# Substitutions in a nanobody against translation initiation factor 1A

This site on translation initiation factor 1A from Thermoproteaceae mixes nonpolar side chains with acidic ones across strands, loops and a helix. A binder has to cover the nonpolar surface without stranding charged groups or backbone atoms away from water. All structures and outcomes here are computed: plausible predictions that no measurement has checked.

Target sequence: MARLRIINFYRSAYCSAMSEFRLPGEGEILGKVIEMLGDGRFKVICADGQIRVARLPGRLRRRLWLKAGDYVIVALWDFDREKGDIVHKYEKRDVEELKRRGFAEAIEALDSYA

Starting nanobody: QVQLVESGGGLVQAGGSLRLSCAASGFTFRQIAMTWYRQAPGKEREWVAAIWIKNDSTHYADSVKGRFTISRDNAKNTVYLQMNSLKPEDTAVYYCNVIAPDEDKTVYQYWGQGTQVTVSA

Computed backbone of the complex, before any changes:
Amino acid sequence: MARLRIINFYRSAYCSAMSEFRLPGEGEILGKVIEMLGDGRFKVICADGQIRVARLPGRLRRRLWLKAGDYVIVALWDFDREKGDIVHKYEKRDVEELKRRGFAEAIEALDSYA
Amino acid sequence: QVQLVESGGGLVQAGGSLRLSCAASGFTFRQIAMTWYRQAPGKEREWVAAIWIKNDSTHYADSVKGRFTISRDNAKNTVYLQMNSLKPEDTAVYYCNVIAPDEDKTVYQYWGQGTQVTVSA
Repeated sequence: MARLRIINFYRSAYCSAMSEFRLPGEGEILGKVIEMLGDGRFKVICADGQIRVARLPGRLRRRLWLKAGDYVIVALWDFDREKGDIVHKYEKRDVEELKRRGFAEAIEALDSYA
Repeated sequence: QVQLVESGGGLVQAGGSLRLSCAASGFTFRQIAMTWYRQAPGKEREWVAAIWIKNDSTHYADSVKGRFTISRDNAKNTVYLQMNSLKPEDTAVYYCNVIAPDEDKTVYQYWGQGTQVTVSA
């Protein structure tokens, strides 16, 4: 439908311009990868001091390469807050912006062993 | 080698208070965080509170916020959990947990033996 395409074009273009830097939202937490467990699962130390097993969903496995030391966003599972899905990876250059966006204390804590 | 020794558990009436201690020794490398977990009978172990060694920032499970306070004494390498306004639902074995790297730079969790907390109605 041509009318639906026009609506989607405006929303997509506008959303891209307004959301240039991903931050953890509700139900999400900043973490640092500490171990690859295989089969798309990772051990992550999170900003609340909890170590969680997080999985990288299939839709992201082809696009995200994770290693120990990477900063990530973990979306916590509603039924088991000790687990979650990795939904975003920060590049090394993103860490300073993360600090400026209110995550300086969390980054300081997560950097305590690297 | 590494030892974590919990103390301070016991039997207390609802509304009462207890203070748990965990003395850590034998770590070769710097600790990252000291934490408390608990496990009630028939339930999975759950995280309760953490304190980061580098900046002393603290974090709590929602179920204990405002009632429990985690703190530590650097000189004694000891972490504390002050538990106020205790409820029967707080009945559990409480475990000290320390997060630290070892010589291969892998990060491990080290566990104490646990101390029983029983809160009577």

Numbering is sequential along each chain and follows no antibody scheme.

## Round 1: N55D

The binder's Asn55, in CDR2, hydrogen-bonds to target Glu108 and the backbone of Glu105. Aspartate is predicted to weaken binding greatly. The variant has no reliable placement on the target, plausibly because the glutamates repel its added negative charge.

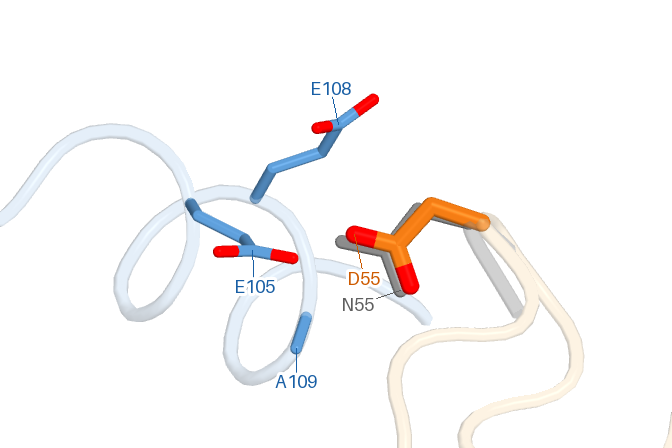
N55D laid onto the earlier pose, with the old side chain gray, the new one orange, and target Glu105, Glu108 and Ala109 blue. In every panel, a dashed line is a polar contact in that particular model; the text goes by what most predictions agree on, which may be fewer bonds.

## Round 2: W52F

Trp52 in CDR2 lies against target Ile45, Ala47, Gly49, Ala109 and Leu110, and hydrogen-bonds to the Ala47 backbone. With phenylalanine, predicted affinity falls. Binder Asn55 gains contact with target Ala109, but the smaller ring loses Ile45 and the hydrogen bond, which probably explains the cost.

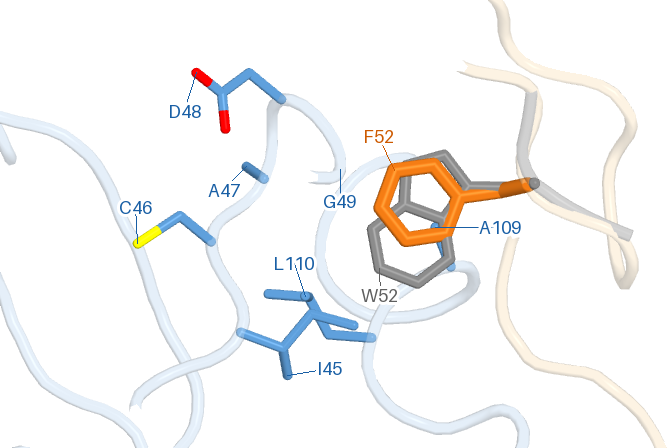
W52F among target Ile45, Ala47, Gly49, Ala109 and Leu110.

## Round 3: Q109I

Gln109 in CDR3 rests on target Ile51. Isoleucine is computed to be strongly unfavorable, and no dependable pose emerges. Although it is nonpolar like its partner, its branched shape may fit poorly where flexible glutamine lay.

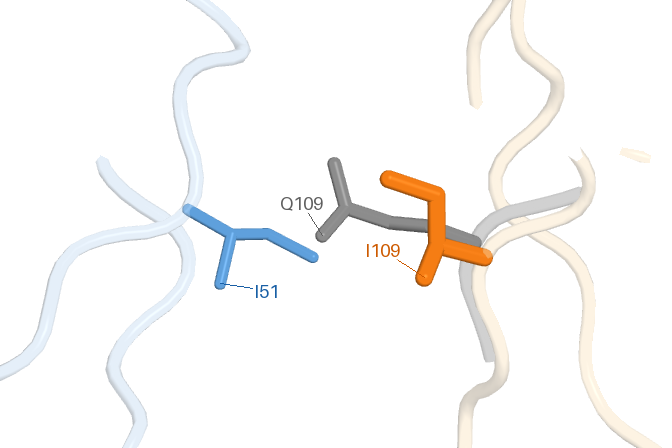
Q109I laid onto the earlier pose, beside target Ile51.

## Round 4: I32V

Ile32 in CDR1 touches target Tyr113. Predicted affinity falls sharply with valine. The binding geometry becomes uncertain, perhaps because the shorter side chain leaves a gap in the nonpolar packing.

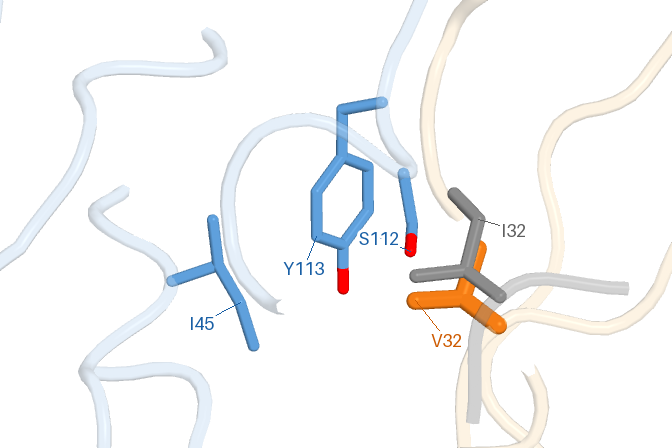
I32V near target Ile45, Ser112 and Tyr113.

## Round 5: K54L

Lys54 in CDR2 lies along Glu108 and Ser112 of the target helix. Leucine is predicted to weaken binding severely, leaving no trustworthy complex. Removing a positive charge beside an acidic helix is a possible cause.

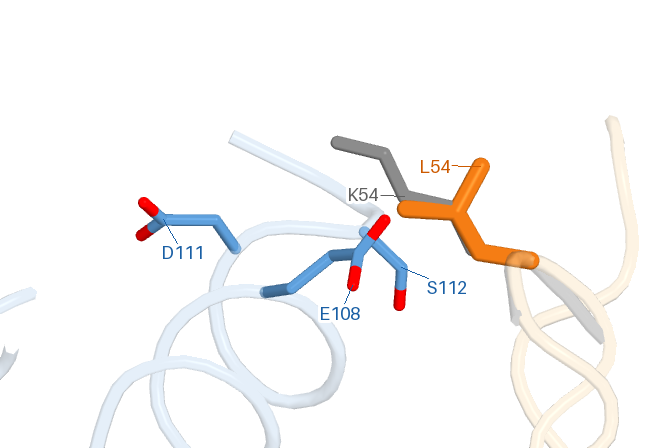
K54L laid onto the earlier pose, by target Glu108, Asp111 and Ser112.

## Round 6: I99V

Ile99 in CDR3 meets Ile45 and Ile51 on the target's strands. Trimming it to valine is computed to be highly unfavorable. The pose is unresolved, but the missing carbon may be needed to reach these isoleucines.

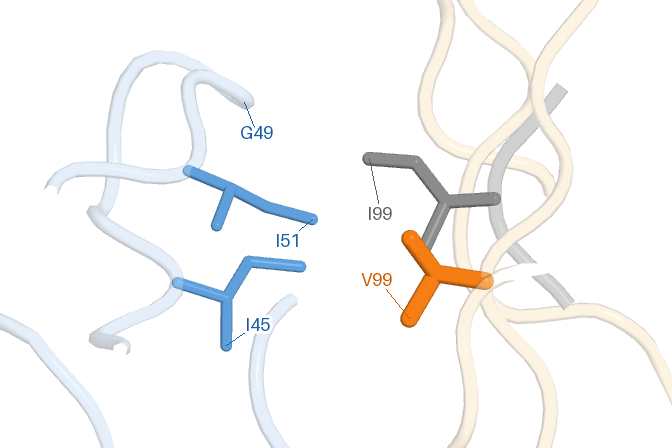
I99V with target Ile45, Gly49 and Ile51.

## Round 7: R30K and V107Y

Arg30 in CDR1 grazes target Ser112, while Val107 in CDR3 sits against target Ile34 and Tyr113. With lysine and tyrosine in their places, predicted affinity falls steeply, and the nanobody cannot be placed reliably. Tyrosine may crowd the space valine filled, though this round cannot separate the substitutions.

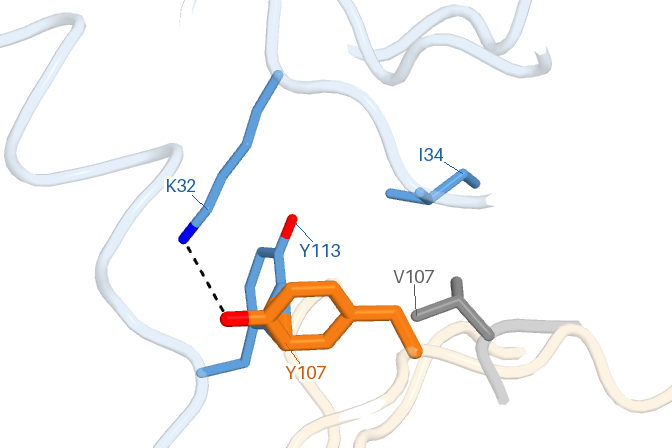
V107Y near target Lys32, Ile34 and Tyr113.

## Round 8: T35V

Thr35 in CDR1 only brushes target Gly49. The similarly sized valine is predicted to weaken binding greatly, with no settled pose. So faint a contact does not explain the loss; the threonine hydroxyl might support the nanobody's own structure.

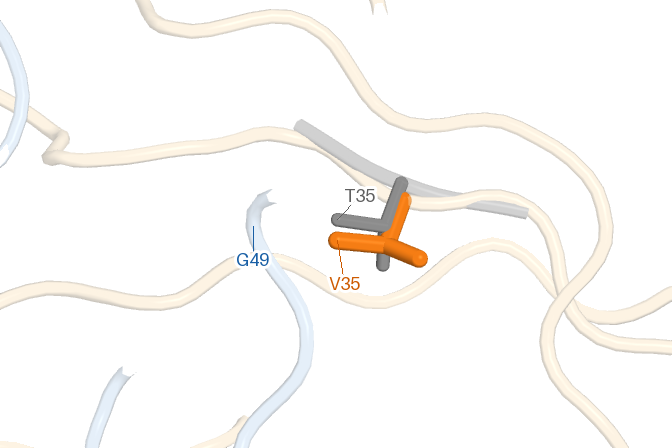
T35V laid onto the earlier pose, next to target Gly49.

## Round 9: W52M

The binder's Trp52 spans the target from the Ile45 strand to Ala109 and Leu110 on the helix. Methionine is computed to be unfavorable. It retains only target Gly49 and Ala109, suggesting that a thin chain cannot replace the broad ring. Binder Ile32 also shifts from target Tyr113 to Ser112, while binder Trp47 and Lys54 lose target Asp48 and Ser112, respectively.

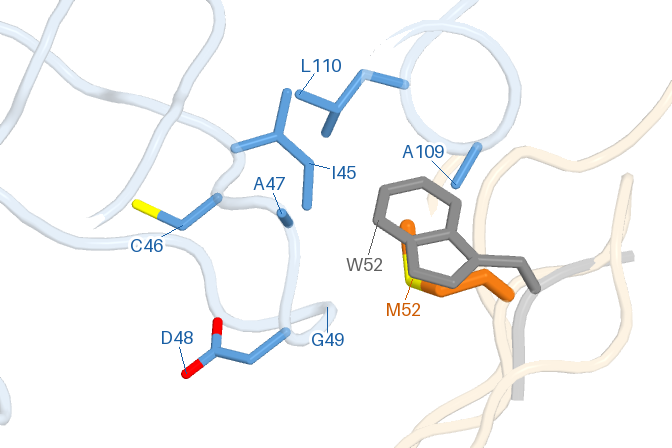
W52M among target Ile45, Ala47, Gly49, Ala109 and Leu110.

## Round 10: W52L and K54R

Binder Trp52 hydrogen-bonds to the target's Ala47 backbone, and binder Lys54 touches target Glu108 and Ser112. Predicted affinity falls a long way with leucine and arginine. No credible arrangement results. Losing the indole probably contributes, but arginine's share is unknown.

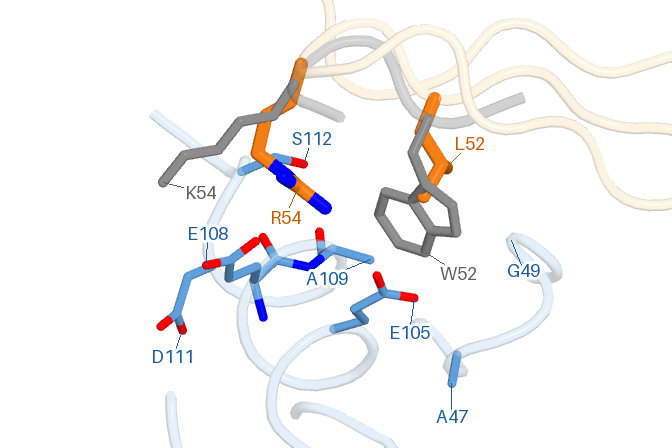
W52L and K54R with target Ala47, Gly49, Glu108, Ala109 and Ser112.

## Round 11: A33V

Ala33 in CDR1 makes no consistent contact with the target. Valine is predicted to strengthen binding. It reaches target Gly49, probably filling space left open by glycine's lack of a side chain. This variant replaces the starting nanobody as the best design so far.

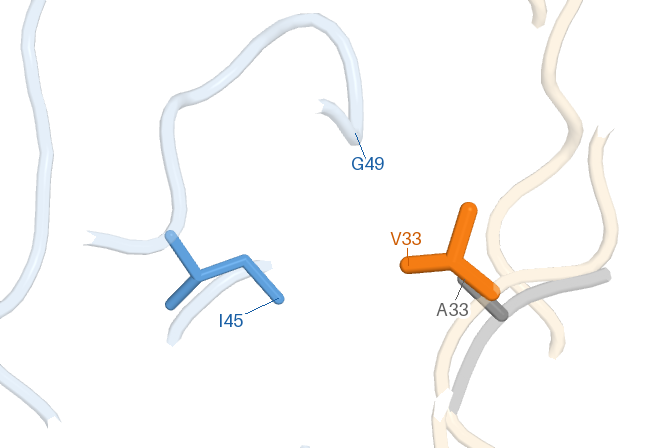
A33V beside target Ile45 and Gly49.

## Round 12: V33I and N55H

Binder Val33 covers target Gly49, and binder Asn55 engages target Glu105, Glu108 and Ala109. The pairing of isoleucine and histidine is computed to be strongly unfavorable. The complex becomes ill defined; either larger residue could crowd the interface, and histidine may not reproduce asparagine's hydrogen bonds.

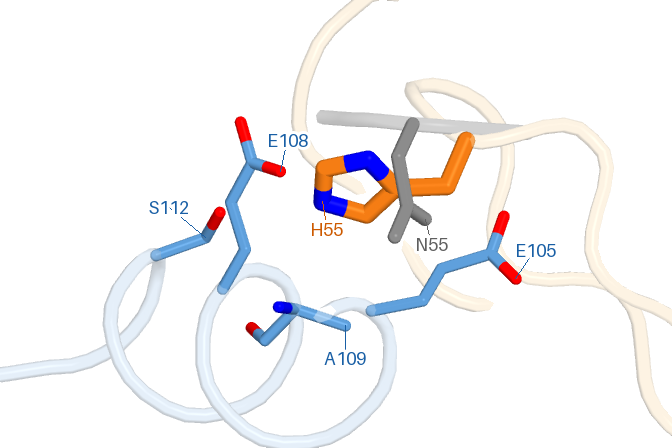
N55H near target Glu105, Glu108, Ala109 and Ser112.

## Round 13: Q31I

Gln31 in CDR1 has no lasting partner on the target. Predicted affinity rises with isoleucine, which is carried forward. Ile31 has no steady partner either, but binder Trp52 now reaches target Ser112. The benefit may be indirect, through the shape of CDR1.

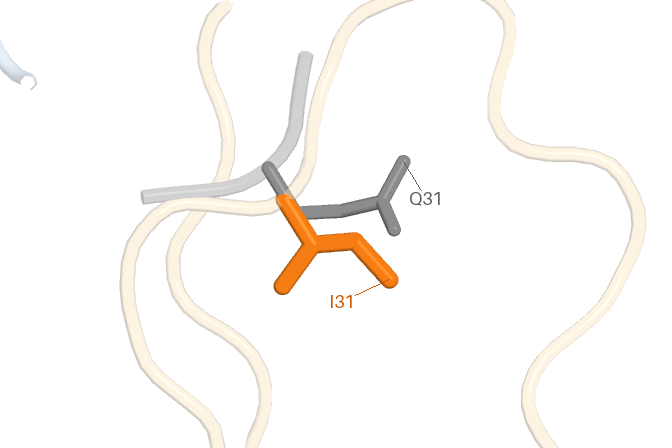
Q31I, with no target residue close enough to be drawn.

## Round 14: P101V and K105R

In CDR3, Pro101 lacks a stable target contact and Lys105 just skims target Tyr113. Valine and arginine together are predicted to strengthen binding greatly, and both join the best design so far.

Each now lies against target Tyr113, and Arg105 also touches target Ala114 and hydrogen-bonds to its backbone. Elsewhere, binder Arg30 gains a hydrogen bond to the target's Ser112 backbone and binder His59 settles against target Ala47, while binder Lys54 leaves Ser112. Closer engagement of the target's C-terminal end probably underlies the gain, though this round alone credits neither substitution.

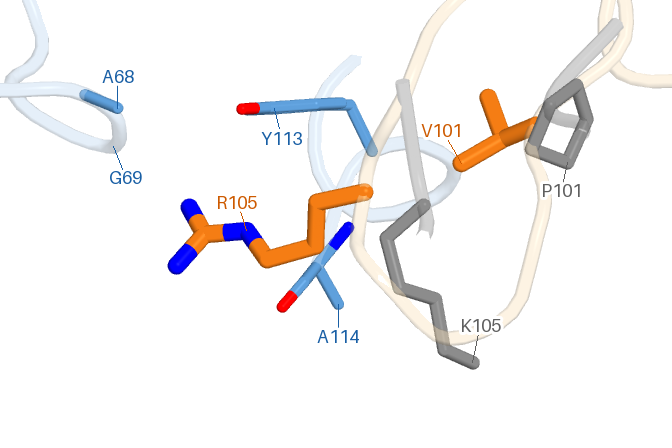
P101V and K105R with target Ala68, Gly69, Tyr113 and Ala114.

## Round 15: A50K

Ala50 in CDR2 is in marginal contact with target Asp48. Lysine makes predicted affinity fall sharply, and no clear pose remains. Despite the nearby negative charge, there is probably too little room for a long side chain.

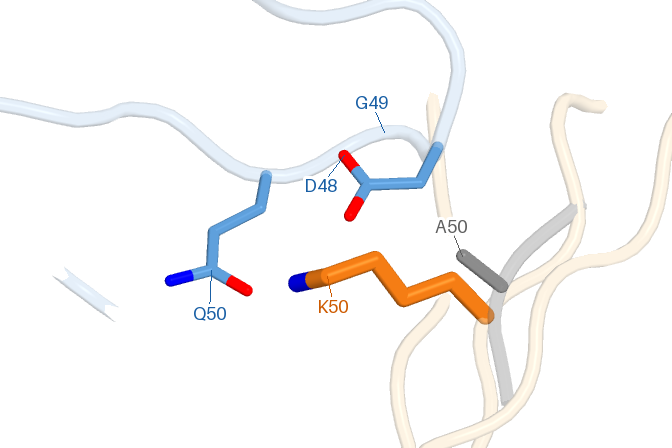
A50K beside target Asp48, Gly49 and Gln50.

## Round 16: S57G

Ser57 in CDR2 touches and hydrogen-bonds to target Glu105. Glycine is computed to be roughly neutral, and serine stays. Those contacts vanish, as do binder Asn55's contact with target Ala109 and binder Arg105's hydrogen bond to target Ala114. The lost bonds may be worth little more than bonds to water.

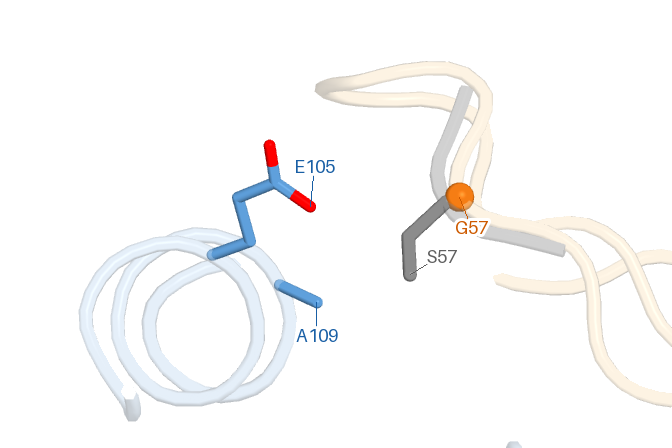
S57G near target Glu105 and Ala109.

## Round 17: R105K

Binder Arg105 contacts target Tyr113 and Ala114 and hydrogen-bonds to the latter's backbone. Restoring lysine leaves predicted affinity about level, and arginine is kept. Lysine makes the same contacts, which points to P101V as the main source of the gain in round 14, perhaps by letting CDR3 change shape.

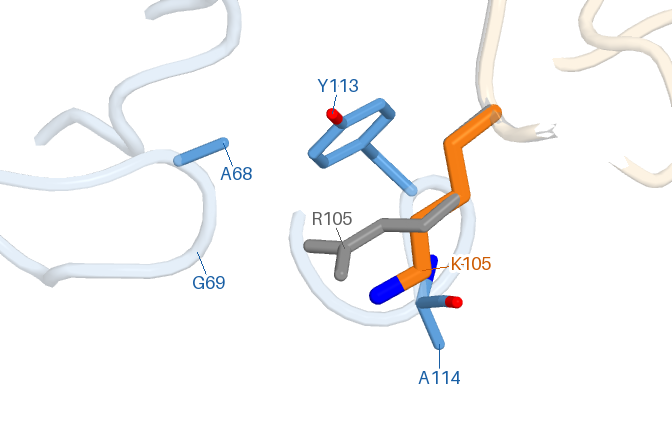
R105K with target Ala68, Gly69, Tyr113 and Ala114.

## Round 18: N55D

In the best design so far, Asn55 still hydrogen-bonds to target Glu108 and the Glu105 backbone. Aspartate is predicted to weaken binding, though less severely than in round 1. Its charge sits close to both glutamates, supporting repulsion as the cause. Binder Ser57 loses its hydrogen bond to target Glu105, and binder His59 and Val101 lose their packing against target Ala47 and Tyr113, respectively.

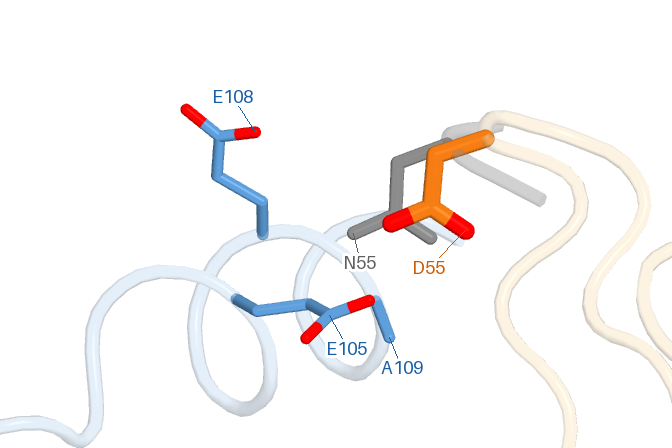
N55D beside target Glu105, Glu108 and Ala109.

## Round 19: R30K

Binder Arg30 hydrogen-bonds to the target's Ser112 backbone. Predicted affinity is essentially unchanged with lysine, so arginine remains. Lysine forms the same bond. This suggests that V107Y caused the loss in round 7, although the surrounding design was different then.

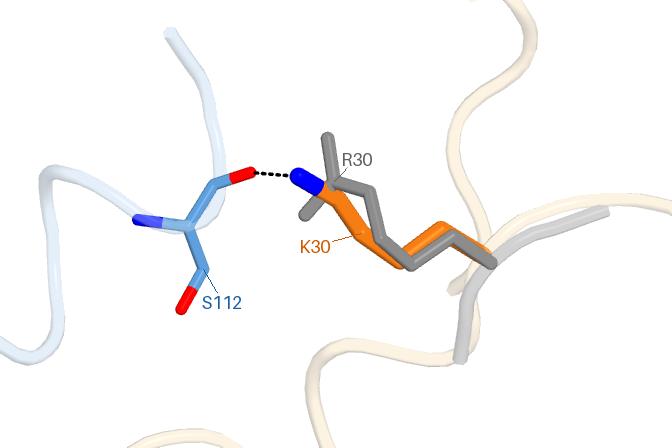
R30K next to target Ser112.

## The design with Q31I, A33V, P101V and K105R

The best design overall comes from round 14. Its predicted affinity is far above that of the starting nanobody, and its interface is modelled with confidence.

Final sequence: QVQLVESGGGLVQAGGSLRLSCAASGFTFRIIVMTWYRQAPGKEREWVAAIWIKNDSTHYADSVKGRFTISRDNAKNTVYLQMNSLKPEDTAVYYCNVIAVDEDRTVYQYWGQGTQVTVSA

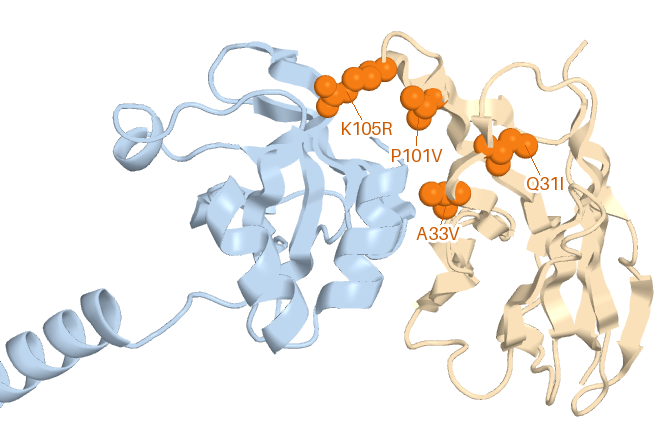
The whole final complex, with the target pale blue, the binder pale orange, and the side chains that differ from the start as orange spheres.

## What this target wants from a binder

The predictions favor tryptophan at binder position 52, where it bridges strand and helix and hydrogen-bonds to the target's Ala47 backbone. Facing the acidic helix, they favor neutral, hydrogen-bonding Asn55, with Lys54 beside it.

Nonpolar packing appears to need closely matched sizes in the binder: Val33 over target Gly49, Ile99 against target Ile51, Ile32 by the helix end, and probably Val107 against target Ile34 and Tyr113. Binder Val101 is favored against that same tyrosine. Binder Ile31, Thr35 and Gln109 are also preferred, for reasons their contacts do not fully explain. Arginine or lysine serves at binder positions 30 and 105, and serine or glycine at 57.

In the binder, the predictions argue against a negative charge at 55, smaller side chains at 32, 52 or 99, and lysine at 50. They also disfavor the nonpolar replacements tried at 35, 54 and 109, and probably a bulky ring at 107.